The target was an OB domain-containing protein from Glycine subgen. Soja, possibly a single domain of it: MILLKDIVPAAQNNIDTKFIILDKGKTTVEGQNKICLALVADATAAIHFQFWGDECDAFDSGDIICLTNGIFSYQHGNLILRAGKRGKLVKVGGFTMAFVETPNMSEIHWIPDPNNSKNYIQQYVISPVSRIFPPPSDI

The starting design was an 86-residue helical minibinder: SEDELSPEGKREFERYVARYNVKDGILEELRSQLSPEQWNSPEVRRFRELFEKMLEAYKTKRYSAFTRSDFREFLELHQRVARQVQ

Co-folded model of the target and the binder:
């Protein structure tokens, strides 16, 4: 099982992880399918998660989720975690998971390593927290 | 009084409630994730006490009974209790 801080653009794209859902955005419809962006976190990092289809209605903020065979994508330069066709999401608890909102792995700009194009390195932090789901403090 | 939640504090509290989907039954879920020894520890007992106080304030909209000090302590305890589960 991998920590959210260790989700980086890489050749290997099969993610088993565990997180708590902090915020869910509005469900939108693209074609025949529902899509919902969410903020999820563990004790090491936060990341944006995209729910698809029936997943959009299956889980609520505060749910602790175990993801197996998940994937990431790098849409518009932002990491997004998702289940994909092979991934499985299971609620394994609620409420009682330690989390941080910094770093947000989706708010890091990654570039190919100039010395090894199969790897990515962090170029800069776009934001220390989610720009889409900012923390509840004074912002 | 000076220990009452400010308007900003009330908004933060309401976001916390939404984020965790706070409702009846949450403490039963927590109990299932802890050993009996952990459930009865002083730290978890204090957390449970503050949770009930928080839930009552939220349900009744009477925030005078759930102070800024209570909320700060509660948030701190929530993180510590969550680490016990993990």
């Amino acid at each position: 099982m991998i920590l959210l801080k260790d989700i980086v653009p890489a050749a290997q794209n099969n993610i088993d992880t565990k997180f708590i859902i902090l915020d869910k955005g509005k469900t939108t419809v693209e074609g025949q399918n529902k899509i919902c962006l969410a903020l999820v976190a563990d004790a090491t990092a936060a990341i944006h998660f995209q729910f698809w289809g029936d997943e959009c209605d299956a889980f609520d903020s505060g749910d602790i989720i175990c993801l197996t065979n998940g994937i990431f994508s790098y849409q518009h330069g932002n990491l997004i975690l998702r289940a994909g066709k092979r991934g499985k999401l299971v609620k394994v608890g609620g409420f009682t998971m330690a989390f941080v909102e910094t770093p947000n792995m989706s708010e890091i700009h990654w570039i190919p390593d100039p010395n090894n194009s199969k790897n990515y390195i962090q170029q800069y932090v776009i934001s220390p927290v989610s720009r889409i789901f900012p923390p509840p403090s004074d912002i | 009084s000076e220990d009452e939640l400010s308007p900003e504090g009330k908004r933060e509290f309401e976001r916390y409630v939404a984020r965790y989907n706070v409702k009846d039954g949450i403490l039963e879920e927590l109990r299932s994730q802890l050993s009996p020894e952990q459930w009865n520890s002083p730290e978890v007992r204090r957390f449970r006490e503050l949770f009930e106080k928080m839930l009552e304030a939220y349900k009744t909209k009477r925030y005078s009974a759930f102070t800024r000090s209570d909320f700060r302590e509660f948030l701190e305890l929530h993180q510590r209790v969550a680490r016990q589960v993990q």

The site combined strand residues L22 and D23 of the target with its loops at G94–E101 and near the C-terminus. Binder helix 1 formed salt bridges to target D23 and E101 and reached P136, while side chains from helices 1, 2, 4 and 5 gathered around target F95. All structures and outcomes described here were predicted by a model, and none was measured experimentally.

The first step introduced L30I in helix 2, where the leucine packed against target T96. Bearing this substitution, the binder was predicted to bind with essentially unchanged strength. The isoleucine touched target F95 as well as T96, suggesting that either aliphatic side chain suited the position. The starting design remained the running best.

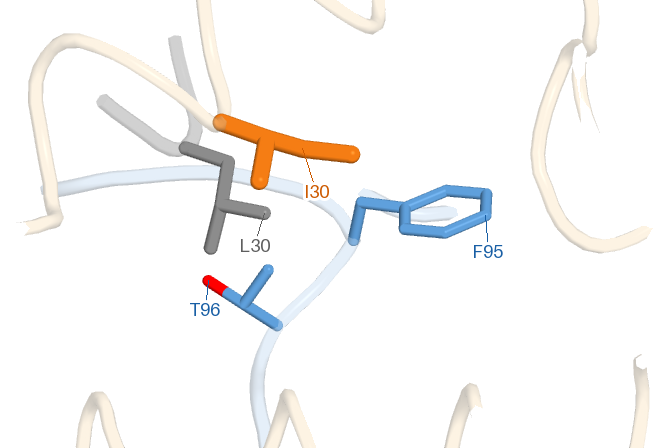
L30I beside target F95 and T96, with the old side chain in gray, the new one in orange and target residues in blue. Throughout, dashed lines are the polar contacts of just the one model drawn; the text follows the consensus of the predictions, so the two can differ.

Next came Y20H in helix 1 and F71Y in helix 5. Y20 had rested against target I20, F95 and F99, whereas F71 had no persistent target contact. In the model, the pair appeared to leave the binder far better at binding, and it became the running best. H20 kept only F99, and Y71 made no lasting contact either. Elsewhere, binder F13 met target I139 and binder Y16 engaged P136, although R19 and Q33 lost hydrogen bonds. A closer fit to the target's tail may have helped, but neither mutation could be credited alone.

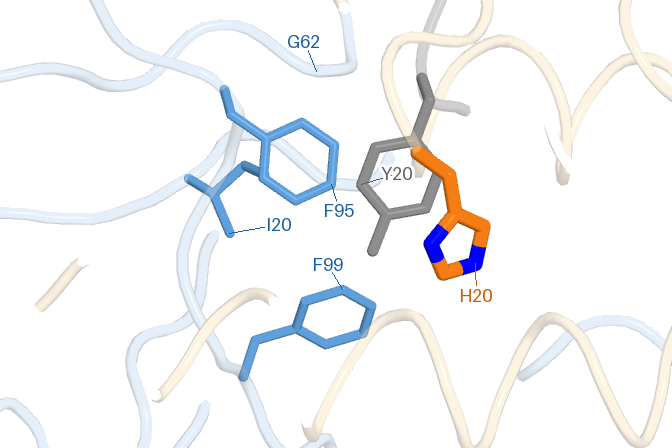
Y20H with target I20, G62, F95 and F99.

F13E and V85M were then combined. In helix 1, F13 lay against target I139, while V85 in helix 5 only grazed F95 and T96. The predicted interaction suffered greatly, and the variant could not be placed reliably on the target. A carboxylate would be a poor partner for I139, though the longer methionine could also have been responsible.

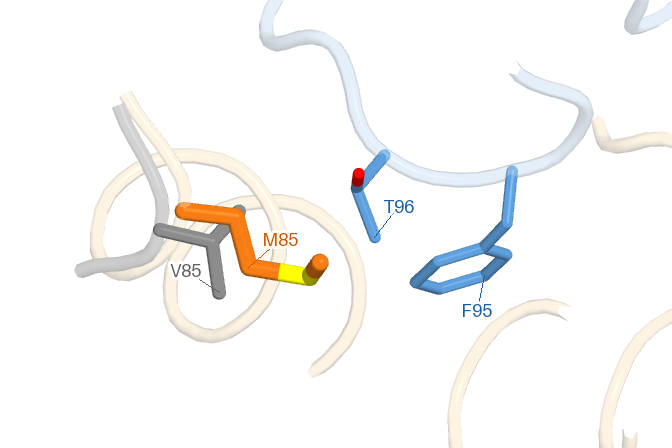
V85M with target F95 and T96.

The following step made H78D and R83K in helix 5, where H78 contacted target T96 and R83 brushed A98. With these substitutions, the binder was predicted to bind less strongly. Both new residues kept those contacts, and others appeared, including a hydrogen bond from binder N21 to the target G94 backbone. The contacts therefore did not explain the decline.

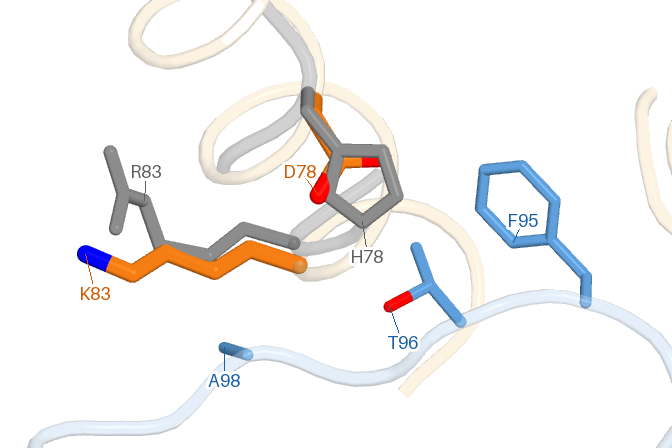
H78D and R83K with target F95, T96 and A98.

G9W and A82Y enlarged two small residues. G9 in helix 1 had minimal contact with target I139, and A82 in helix 5 sat against M97 and A98. The modelled binder appeared far worse at binding. Y82 added target T96 to its contacts, but W9 found no stable partner, and the binder lost both the F13 packing on I139 and the Y16 hydrogen bond to P136. Bulk at either position may have disturbed the fit along the tail.

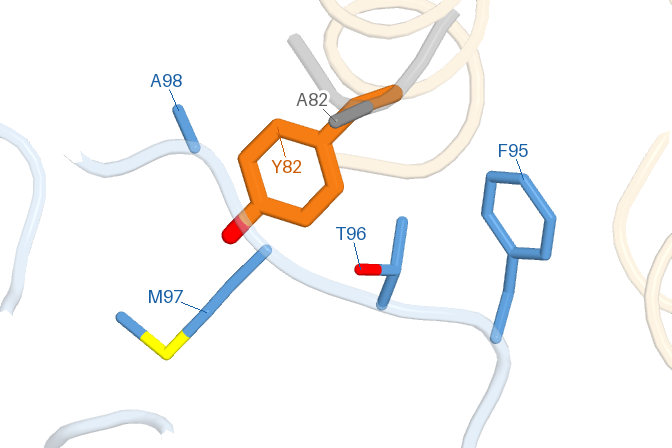
A82Y with target F95, T96, M97 and A98.

R15Y was paired with F47V. R15 in helix 1 formed a salt bridge with target D23, hydrogen-bonded to the P134 backbone and lay against P136, while F47 in helix 4 contacted F95. The computed interaction suffered severely, with no dependable binding geometry. Tyrosine could not supply the charge that paired with D23, and valine offered less hydrophobic surface, so either change was a plausible cause.

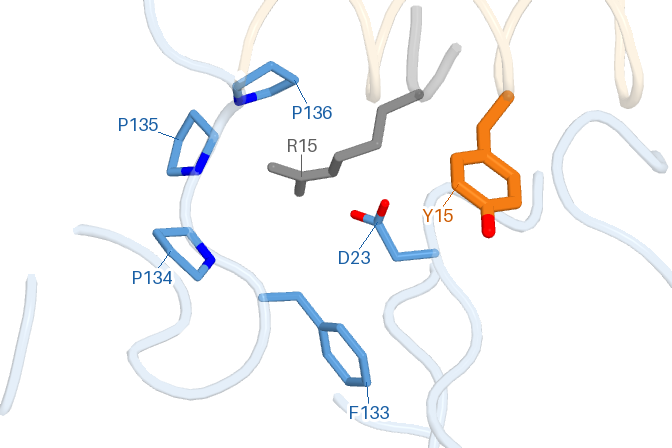
R15Y, with the variant laid onto the earlier design's pose, beside target D23 and F133–P136.

The next step restored tyrosine with H20Y and added Q33Y in helix 2. H20 had touched target F99, and Q33 had packed on G94 while hydrogen-bonding to the F95 backbone. Bearing both substitutions, the binder was predicted to bind more strongly and became the running best, retaining F71Y. Y33 lay across target G93 and G94, whereas Y20 only skimmed F95 and F99. Binder E29 traded its hydrogen bond to G94 for a salt bridge with K91 and packing on F95, despite nearing the like-charged D63. Glycines leave backbone exposed to a flat ring, which may have favored Y33, although its effect was not isolated.

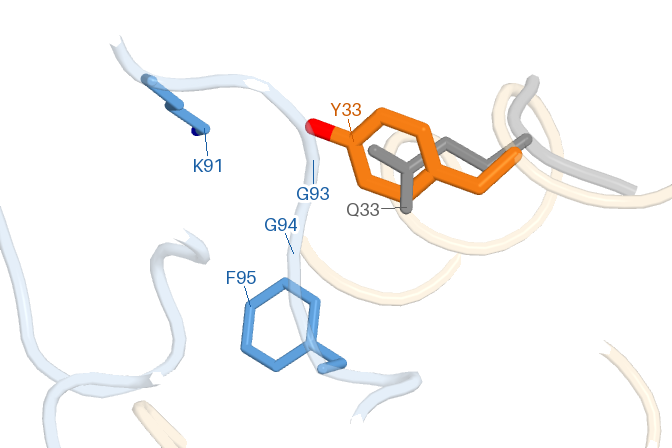
Q33Y, with the earlier binder laid onto the variant's pose, beside target K91, G93, G94 and F95.

R19E and I26F followed. R19 in helix 1 bridged to target D23 and E101 and packed on L22 and P136, while I26 in helix 2 rested on F95. In the model, the mutations left the binder much worse at binding, and its position on the target was uncertain. Glutamate facing the acidic D23 and E101 probably turned attraction into repulsion, though crowding by F26 could not be excluded.

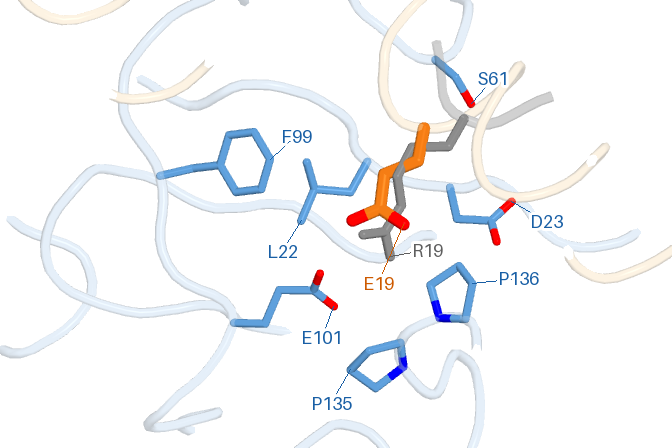
R19E with target L22, D23, S61, F99, E101, P135 and P136.

R72K altered a helix 5 arginine that formed a salt bridge with target D138. The interaction between the target and this variant was predicted to suffer. K72 held no consistent contact, and binder E29 exchanged its salt bridge with target K91 for a hydrogen bond to G94. Since the charge was conserved, the reach and hydrogen-bonding geometry of arginine probably mattered.

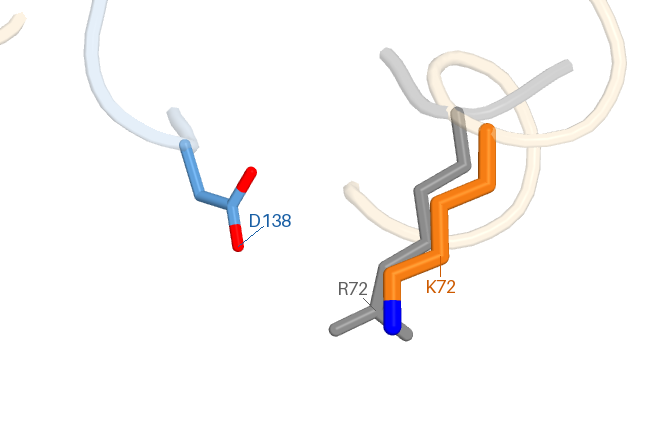
R72K with target D138.

E12Y was then tested with Y33K. E12 in helix 1 hydrogen-bonded to the backbone of target S137, and Y33 covered G93 and G94. Carrying these substitutions, the binder was predicted to bind far less strongly. Y12 packed on target P136, but K33 made only glancing contact with G93 and T96, and the salt bridge from binder E29 to K91 disappeared. Loss of the flat ring, a positive charge near target K91 or bulk at position 12 could each have contributed.

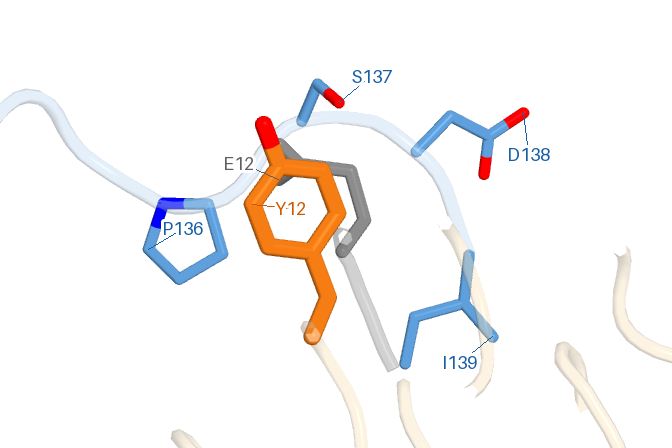
E12Y with target P136, S137, D138 and I139.

Another step combined L30F and R68L. L30 by then made only light contact with target F95 and T96, while R68 in helix 5 packed on I139 and hydrogen-bonded to its backbone. The pair appeared to leave the modelled binder worse at binding. F30 packed more fully on F95 and T96, but L68 lay against the acidic D138, and binder Y71 lost a contact it had acquired with I139. A weaker hold on the target's C-terminus may have outweighed the added packing.

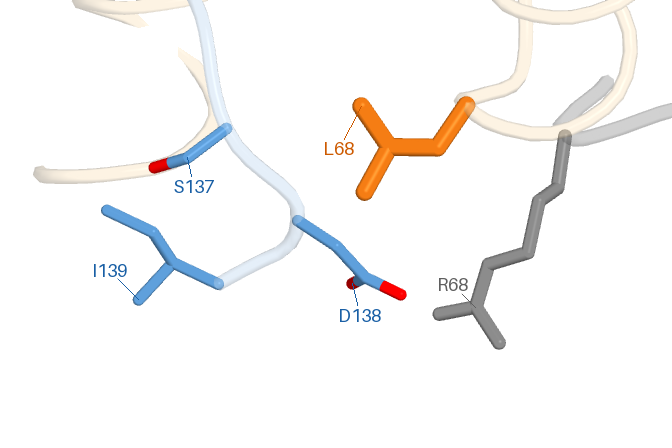
R68L with target S137, D138 and I139.

N21F and Q86H changed two binder loop residues. N21 lay at the fringe of target D60, S61 and F95, and Q86 at the fringe of M97 and A98. The predicted interaction suffered heavily, and no reliable bound arrangement emerged. Such slight original contacts did not account for the loss, although replacing asparagine might have disturbed the turn after helix 1.

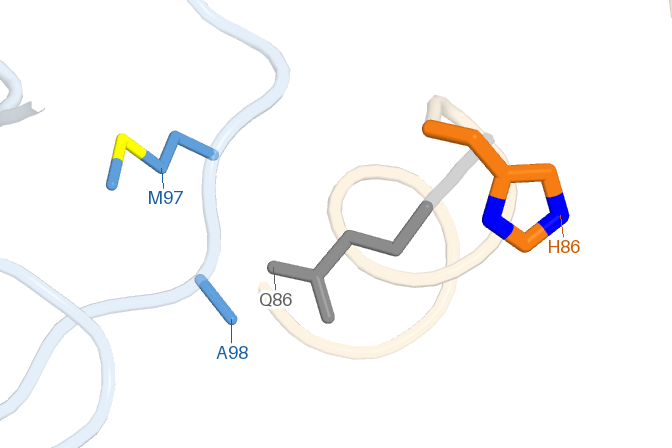
Q86H with target M97 and A98.

E29D and L30Q altered neighbors in helix 2. E29 paired with target K91 and packed on F95 near D63, while L30 grazed F95 and T96. With both substitutions, the binder was predicted to bind much less strongly. Q30 packed on F95 and T96 and hydrogen-bonded to T96 and the G94 backbone, but D29 made no sustained contact, and binder Y16, Y33 and H78 each lost packing. Aspartate was probably too short to reach K91, and the new hydrogen bonds did not appear to compensate.

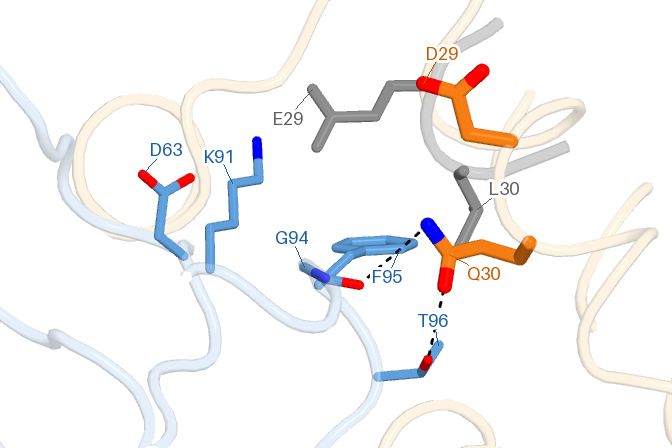
L30Q and E29D with target D63, K91, G94, F95 and T96.

E12A truncated the helix 1 glutamate that hydrogen-bonded to the target S137 backbone. In the model, this mutation left the binder better at binding, and it joined the running best. A12 packed against S137, with no other contact changes evident. Alanine favors helices and removed a negative charge near target D138 and the C-terminus, either of which might have outweighed the lost hydrogen bond.

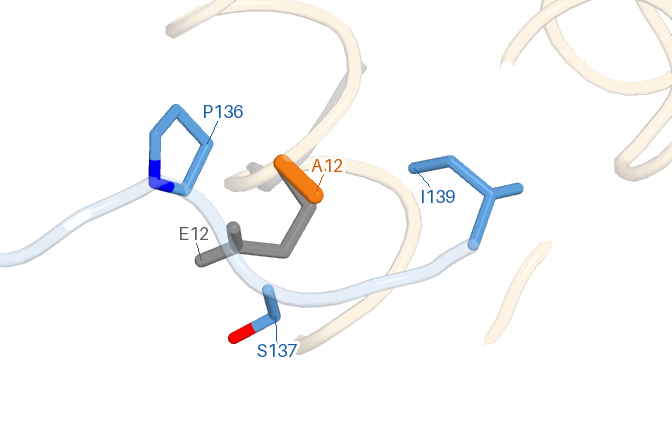
E12A with target P136, S137 and I139.

R19V was combined with Q86Y. R19 still bridged to target D23 and E101 and contacted L22 and P136, while Q86 now hydrogen-bonded to the T96 backbone. The computed interaction suffered greatly. The binder shifted, with V19 retaining only L22 and Y86 reaching target I64, G93 and F95. Binder R15 picked up E101, but A12 left S137 and E29 lost K91. As with R19E, removing the positive charge may have released an anchor, though Y86 could also have driven the shift.

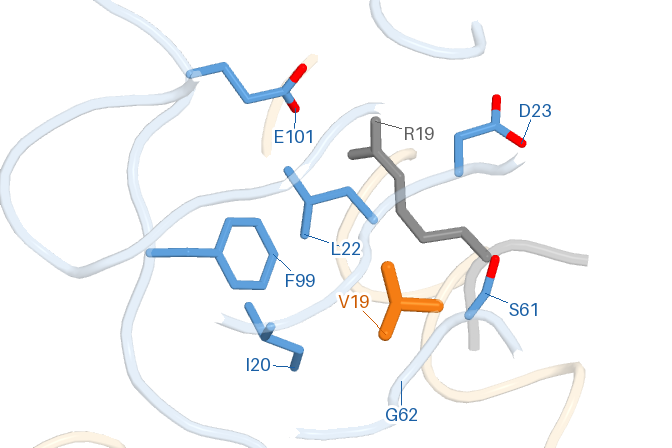
R19V with target I20, L22, D23, S61, G62, F99 and E101.

Y16W was paired with E29D. Y16 in helix 1 packed on target P136 and I139, and E29 contacted K91 and F95. Bearing these substitutions, the binder was predicted to bind far less strongly. W16 kept P136 but not I139, D29 again lacked a steady partner, and binder V85 lost target T96. This repeated pattern pointed to the shorter acid, although tryptophan may also have fitted the tail poorly.

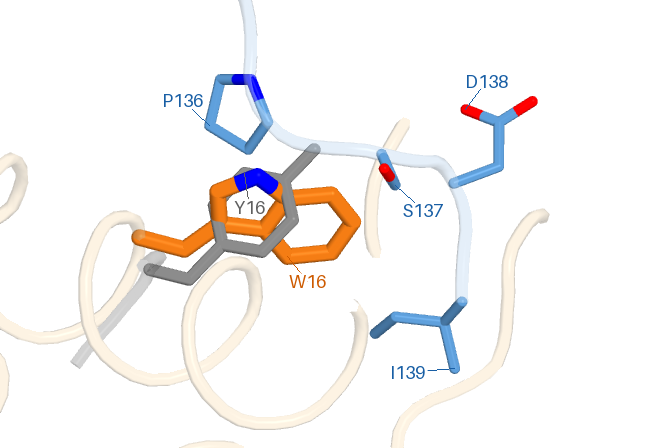
Y16W with target P136, S137, D138 and I139.

The best design overall carried E12A, Q33Y and F71Y, with position 20 returned to tyrosine. It was predicted to bind far better than the start, through a confidently modelled interface: SEDELSPEGKRAFERYVARYNVKDGILEELRSYLSPEQWNSPEVRRFRELFEKMLEAYKTKRYSAFTRSDYREFLELHQRVARQVQ

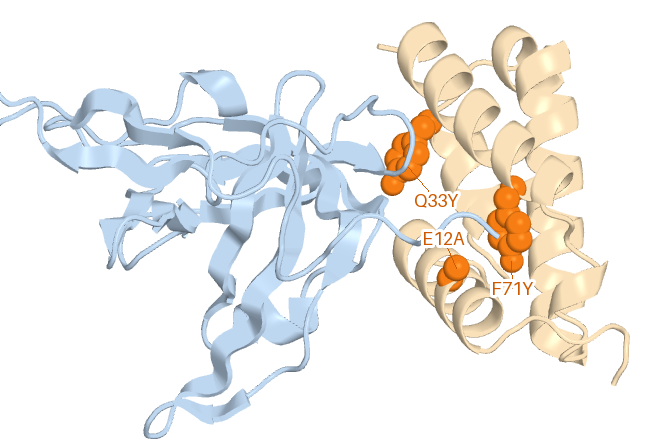
The final complex, with the target in pale blue, the binder in pale orange and side chains that differ from the start as orange spheres.

Overall, the predictions favored a binder that engaged three target regions. At the acidic D23 and E101, they favored arginines at binder positions 15 and 19. Along target K91–F99, they favored a full-length glutamate at 29 for K91, a flat tyrosine at 33 over the glycines, and aliphatic residues at 26 and 30 beside F95, with H78, a small A82, V85 and Q86 lining the loop. At the target's P136–I139 tail, they favored a small, neutral residue at 12, tyrosines at 16 and 71, and arginines at 68 and 72. Only E12A, R72K and L30I were tested alone, so the other preferences were less certain. Within that limit, the predictions argued against removing the interface arginines, shortening E29, placing lysine at 33, or adding bulk at positions 9, 12 and 82.